Tuning a minibinder for a bacterial retropepsin-domain protein

The target was a retropepsin domain-containing protein from Candidatus Hakubella thermalkaliphila, possibly just one domain of it.

Target sequence: MAYESKYDSDNFKPPAPIIRCSVSNPASPLKTEPVTVIGLVDSGAGITCIPLEVIRELDLKPVDVRTIYAYDGTGERKVIYSAGVHLPTSESPIIRVVGTEDDHALIGRDILNKWKLILNGPQEQLIVE

Starting minibinder sequence: SLREKIEELKRKAAEAGDKKYEIAANKLENMYKRLEELKANPDDKEALREAKEKYREELVAIKIKALYDEEGDKETYDLILDVGDELNEYMN

Co-folded model of the target and the binder:
Amino acid sequence: MAYESKYDSDNFKPPAPIIRCSVSNPASPLKTEPVTVIGLVDSGAGITCIPLEVIRELDLKPVDVRTIYAYDGTGERKVIYSAGVHLPTSESPIIRVVGTEDDHALIGRDILNKWKLILNGPQEQLIVE
Amino acid sequence: SLREKIEELKRKAAEAGDKKYEIAANKLENMYKRLEELKANPDDKEALREAKEKYREELVAIKIKALYDEEGDKETYDLILDVGDELNEYMN
Repeated sequence: MAYESKYDSDNFKPPAPIIRCSVSNPASPLKTEPVTVIGLVDSGAGITCIPLEVIRELDLKPVDVRTIYAYDGTGERKVIYSAGVHLPTSESPIIRVVGTEDDHALIGRDILNKWKLILNGPQEQLIVE
Repeated sequence: SLREKIEELKRKAAEAGDKKYEIAANKLENMYKRLEELKANPDDKEALREAKEKYREELVAIKIKALYDEEGDKETYDLILDVGDELNEYMN
């Protein structure tokens, strides 16, 4: 069954494809309330990113430190966290994420590559089939 | 080699003159020696698995401190991070 979502023009200029998602602490699924964030669909990101404030609020467990390479080959060591990420397009996977200073998440290719994703710019609509 | 990097780290830690670097270097060396021992004697696969799980967690803590201790010696912490990365690969 297809999922459809409208681009967000309130928080992004020009309008951007977003999916609202909930983030949870997989070690304490019943003890901490999930936090809802705007998830920007970002095929340029290889790994999903969660706002550092959400990581701190949920007290997500660090599980690795790994060098993440930008497209230009520069690398930066980043802490990897374990997060439950609930998306209306799929079940609630537990995945490894990095933090971001932004107040929105980036939904990266670790998630996007599992989808048939259509970005319909003229209609400002995303579709996941 | 990983052994050579650990020996370099031990020298650097001693030169930096702060016990926290020597503690980290000794932990990394002990992990390597124990992993080497367990890999050479494959009869107890569970012991190797348990050691890897424990050391992966310990490595996270060591690497985080190395990333965020701004008052520490950068060259020594960079080497700790490099050895940690190679230990992670050695456990793969």

All structures and binding outcomes here were predicted from models of the complex, and none was measured.

The first candidate had valine in place of the binder's Leu81. The predicted outcome for engagement of the target was a large loss. Leu81, in helix 4, had packed against the target's Arg77, and with valine no reliable bound arrangement emerged. Valine branches at its first side-chain carbon, the beta carbon, which may have suited the helix and the space beside the arginine poorly. The starting design remained the incumbent, the best so far.

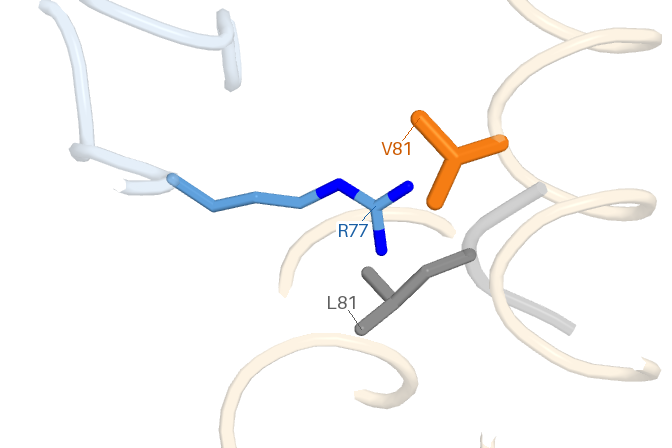
Valine in place of binder Leu81 near target Arg77, with the old side chain gray, the new one orange and target residues blue. Each close-up shows one of several predicted models, with close polar atoms joined by dashes; some don't hold up in repeat predictions, and the text doesn't count them.

Valine in place of the binder's Leu67 came next, and the computed verdict was a heavy loss. From helix 3, this leucine also rested on the target's Arg77, whose carbon stem offers a surface for nonpolar packing. The candidate could not be docked with confidence, perhaps because valine fitted that surface less well, and it was dropped.

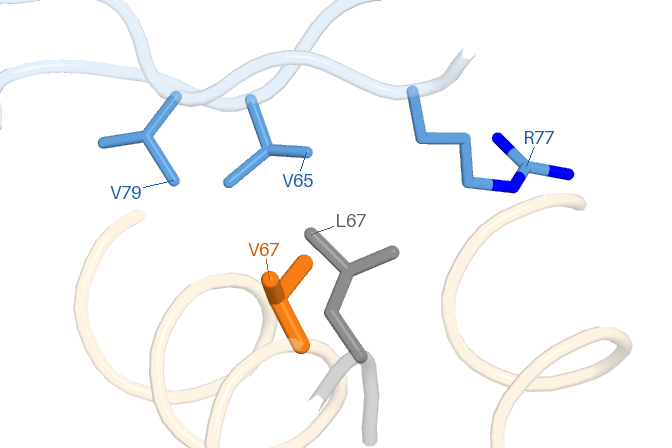
Valine in place of binder Leu67, with target Val65, Arg77 and Val79.

Introducing alanine in place of the binder's Asp85 was predicted to lower binding. This helix 4 aspartate had formed a salt bridge, a pairing of opposite charges, with the target's Arg77. Alanine has no charge to offer, and the modelled placement became uncertain. The binder's Asp82, which also paired with that arginine in the incumbent, apparently could not compensate. Asp85 stayed.

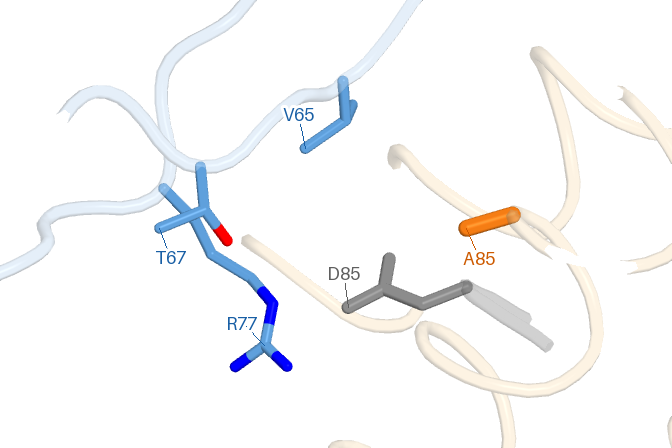
Alanine in place of binder Asp85, with target Val65, Thr67 and Arg77.

With aspartate in place of the binder's Glu89, predicted binding was stronger. The glutamate, late in helix 4, had no consistent partner, whereas aspartate formed a salt bridge with the target's Arg66. Being one carbon shorter and less flexible, it may have held the same charge in a more useful spot. The binder's Asp85 also came to rest on that arginine. These gains seemed to outweigh the binder's Lys63 lying close to the like-charged Arg66, and its Ile64 leaving the target's Val79. This candidate became the incumbent.

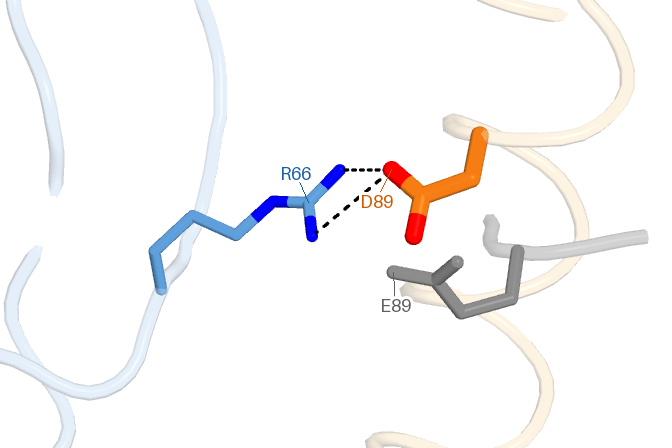
Aspartate in place of binder Glu89, beside target Arg66.

The next candidate put threonine in place of the binder's Asn88 and glutamine in place of its Asn92. The expected effect on target engagement was an improvement. In helix 4, Asn88 had only grazed the target's Asp64 and Arg66, while threonine, which carries a methyl group, packed on Arg66. Neither residue at position 92, at the chain's end, held a lasting contact. Elsewhere the binder's Glu57 paired with the target's Lys61 and its Ile64 regained the target's Val79, though its Asp85 stopped packing on Arg66. The two mutations were not tested apart, so neither could claim the credit, and both entered the new incumbent.

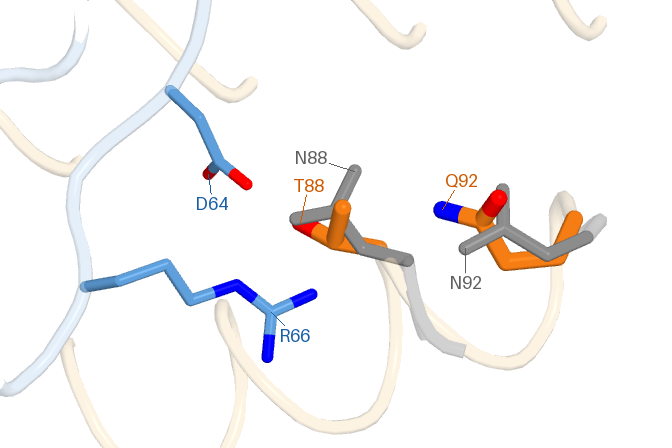
Threonine in place of binder Asn88 and glutamine in place of Asn92, with target Asp64 and Arg66.

Alanine in place of the binder's Gly84 was assessed, and the predicted verdict was a loss. Neither residue at this helix 4 position steadily touched the target, yet the binder's Glu57 parted from the target's Lys61 and its Ile64 from the target's Val79. Alanine usually stabilizes a helix relative to glycine, and local contacts did not explain the result. The added methyl may have shifted the binder's helices. Glycine was retained.

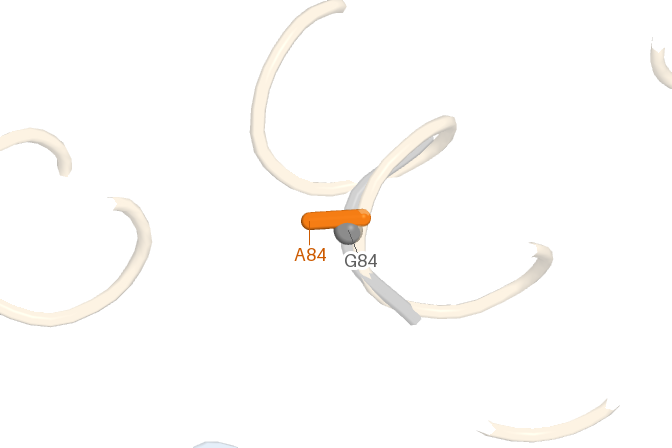
Alanine in place of binder Gly84, with no target residue near enough to show.

Introducing leucine in place of the binder's Lys63 was predicted to lower binding sharply. In the incumbent, this helix 3 lysine formed a salt bridge with the target's Asp64, hydrogen-bonded to the backbone of its Val65 and packed on that same valine. Leucine kept only the packing. It did remove a positive charge from near the target's Arg66, but the two polar links were probably worth much more than that relief. The mutation was discarded.

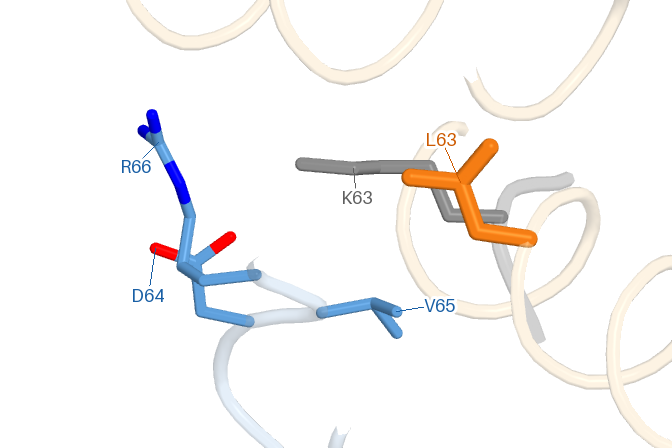
Leucine in place of binder Lys63, with target Asp64, Val65 and Arg66.

With asparagine in place of the binder's Val60, modelled binding was much weaker. The valine, in helix 3, had sat on the target's Pro62 and Val63, a nonpolar patch ill suited to an amide. Asparagine lay against the target's Asp64 instead, and the binder shifted. Its Ile64, Leu67 and Tyr68 picked up the target's Val63, Val65 and Pro62, respectively, while its Ile64 and Tyr68 left the target's Val79 and the salt bridge to the target's Lys61 broke. Val60 thus appeared to help hold the helix in register, and the incumbent stood.

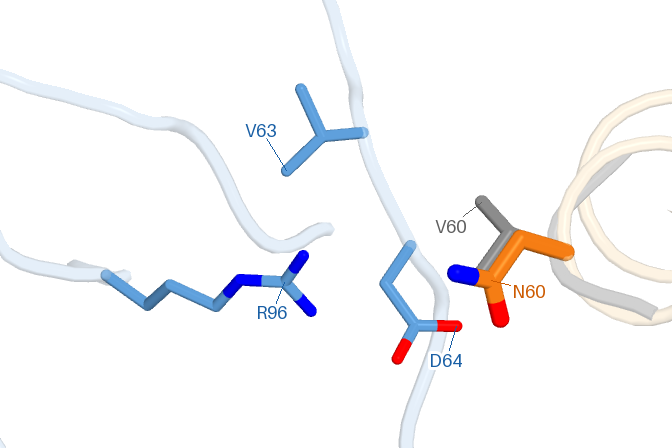
Asparagine in place of binder Val60, with the old binder overlaid on the new pose and target Val63, Asp64 and Arg96 shown.

Another candidate combined glutamine in place of the binder's Val60 with valine in place of its Lys63. The predicted outcome for engagement was a severe loss, and the models gave no trustworthy complex. Glutamine made the partner of the target's Pro62 and Val63 polar, while valine could not supply the lysine's links to the target's Asp64 and Val65 backbone. Either change might have been enough, and neither was kept.

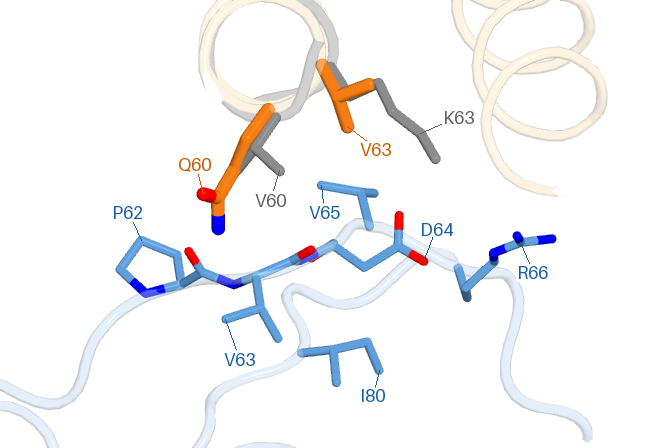
Glutamine in place of binder Val60 and valine in place of Lys63, overlaid on the earlier design's pose, with target Pro62 through Arg66 and Ile80.

Glutamate in place of the binder's Leu67 was evaluated together with glutamate in place of its Asp89. The computed verdict was a large loss. Leu67 had by then been only brushing the target's Val65, Arg77 and Val79, and Asp89 had paired with the target's Arg66. No dependable pose remained. One mutation put a charge beside two valines and the other undid an earlier gain, so the blame could not be divided. The incumbent was unchanged.

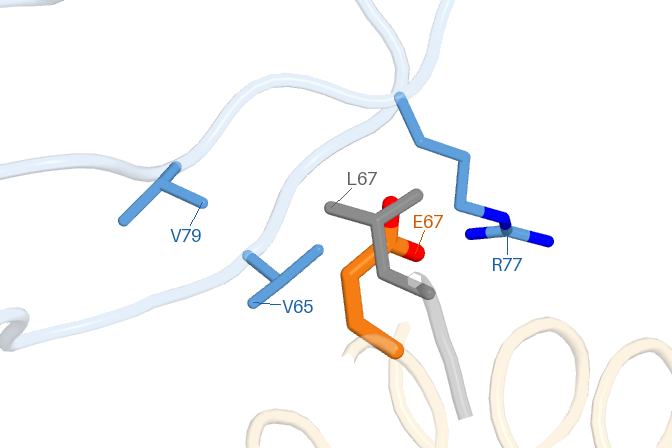
Glutamate in place of binder Leu67, with target Val65, Arg77 and Val79.

Introducing arginine in place of the binder's Lys63 was expected to lower binding greatly. Arginine preserved the salt bridge to the target's Asp64 and both the hydrogen bond and packing with its Val65, but its charge now lay near the target's Arg77 instead of Arg66. The binder's Thr88 lost its packing on Arg66, while its Val60 gained the target's Asp64. Such modest changes hardly accounted for so large a drop, although the bulkier tip may have fitted poorly. Lysine stayed.

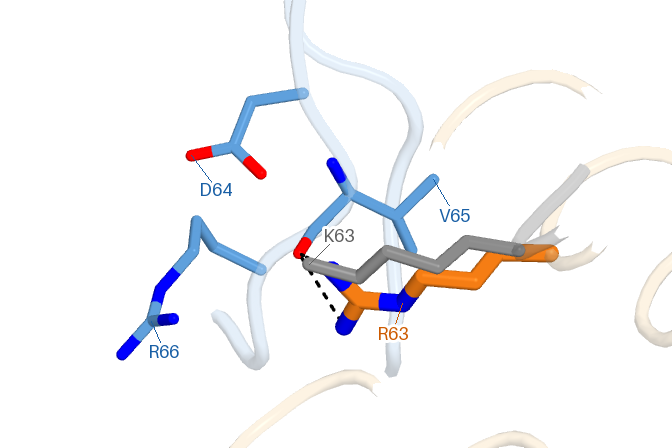
Arginine in place of binder Lys63, with target Asp64, Val65 and Arg66.

After leucine in place of the binder's Lys19 and isoleucine in place of its Leu81, predicted binding was far weaker. Lys19, in helix 2, had no regular contact with the target, while Leu81 had packed on the target's Arg77. The candidate found no convincing bound position. Isoleucine is beta-branched like valine, which suggested the same shape problem at position 81, though an effect of the helix 2 mutation could not be excluded. Both were set aside.

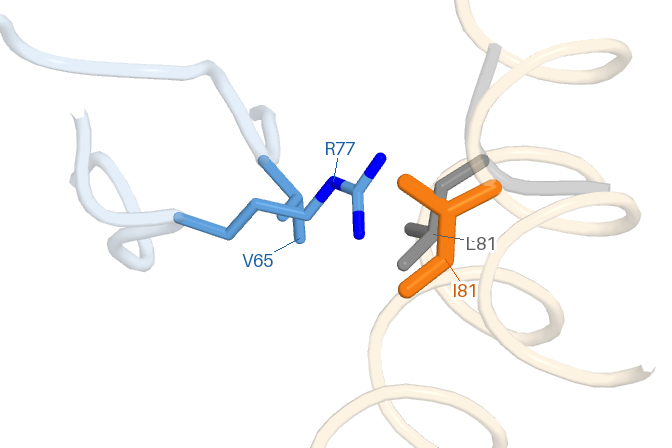
Isoleucine in place of binder Leu81, with target Val65 and Arg77.

For glutamate in place of the binder's Leu81, the modelled outcome for engagement was a loss. Glutamate kept the packing on the target's Arg77 and added a salt bridge to it. However, the binder's Asp82 lost its own bridge to that arginine, and its Ile64 and Tyr68 came off the target's Val79. One charge pair had simply replaced another, and a further acid beside the binder's Asp82 and Asp85 may have crowded too much negative charge together. The mutation was not adopted.

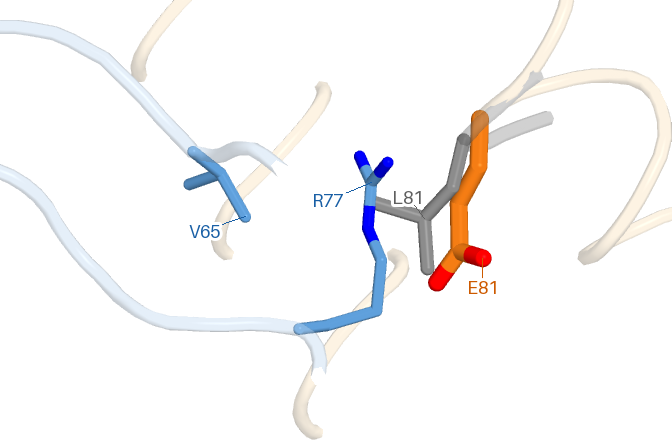
Glutamate in place of binder Leu81, with target Val65 and Arg77.

Asparagine in place of the binder's Glu57 and tryptophan in place of its Leu67 were assessed as a pair, and the predicted verdict was a steep loss. Asparagine gave up helix 3's salt bridge to the target's Lys61. Tryptophan packed on the target's Val65, Arg77 and Val79, where leucine had made only glancing contact. The binder's Tyr68 and Leu81 reached the target's Pro62 and Val65, respectively, and its Asp78 gained a backbone hydrogen bond with the target's Arg77. But the binder's Val60 left the target's Pro62 and Val63, and its Ile64 left Val79. The large ring, the missing charge or both may have unseated the helix, so the incumbent held.

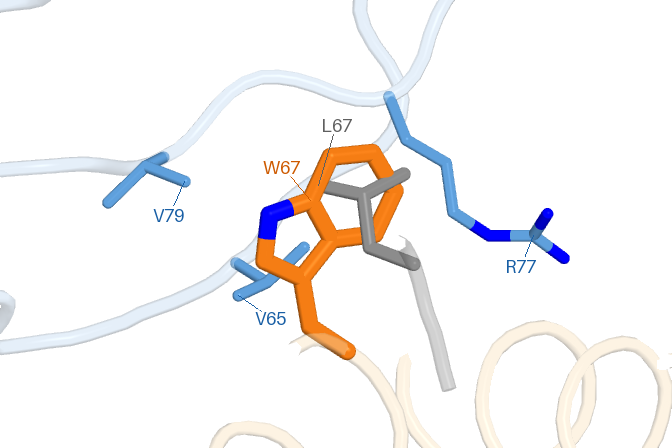
Tryptophan in place of binder Leu67, with target Val65, Arg77 and Val79.

Introducing proline in place of the binder's Asp89 was predicted to lower binding substantially. The salt bridge to the target's Arg66 vanished, and the binder's Thr88 and Lys63 no longer lay near that arginine. Proline has neither a charge nor a backbone hydrogen to donate, so it may also have distorted the end of helix 4. Aspartate was retained.

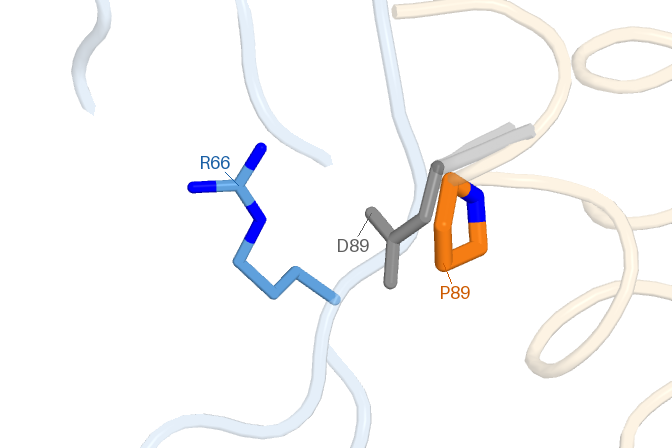
Proline in place of binder Asp89, near target Arg66.

With asparagine in place of the binder's Leu81, computed binding was stronger. Asparagine still packed on the target's Arg77, and the binder's Asp85 regained its packing on the target's Arg66, although its Lys63 now lay near the positive Arg77. The binder's Ile64 and Tyr68 left the target's Val79, and its Asp82 lost the bridge to Arg77. Glutamate had caused those same three losses, so they could not explain the opposite outcomes. Asparagine branches at the same carbon as leucine and is polar but uncharged, which may have suited the arginine without adding another acid. This candidate became the incumbent.

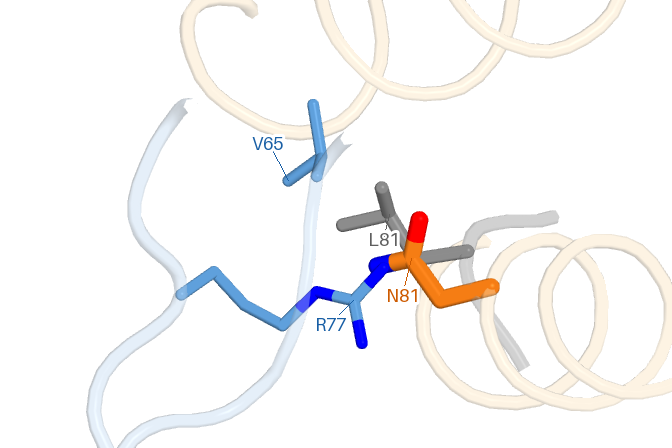
Asparagine in place of binder Leu81, with target Val65 and Arg77.

That design was the best overall, carrying Asn81, Thr88, Asp89 and Gln92. Its interface was modelled with confidence, and it was predicted to bind far better than the starting design.

Final minibinder sequence: SLREKIEELKRKAAEAGDKKYEIAANKLENMYKRLEELKANPDDKEALREAKEKYREELVAIKIKALYDEEGDKETYDLINDVGDELTDYMQ

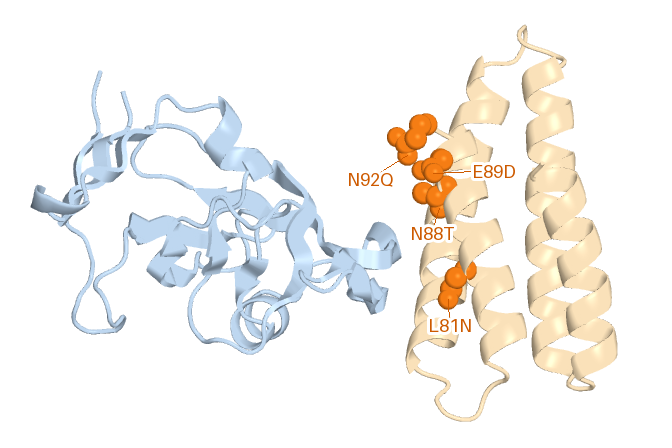
The whole final complex, with the target pale blue, the binder pale orange and side chains that differ from the start as orange spheres.

The predictions favored a binder that laid two helices across the target's stretch from Lys61 to Arg66 and the nearby strand bearing Arg77. On helix 3, they favored a small nonpolar valine at position 60 against the target's Pro62 and Val63, and specifically lysine at 63 for the target's Asp64 and Val65 backbone. Leucine at 67 outperformed each alternative tried beside the target's Arg77. The binder's Glu57 and Ile64 completed this side, meeting the target's Lys61 and Pro62, though neither was varied alone.

On helix 4, the predictions favored short acids for the target's arginines, with aspartate at 85 for Arg77 and at 89 for Arg66. They also preferred a neutral asparagine at 81 and glycine at 84, while threonine at 88 packed on Arg66 but was tested only alongside Gln92. They disfavored amides at 60, beta-branching or an extra acid at 81, and proline at 89. Neither a conservative swap nor an added contact assured a predicted gain against this target.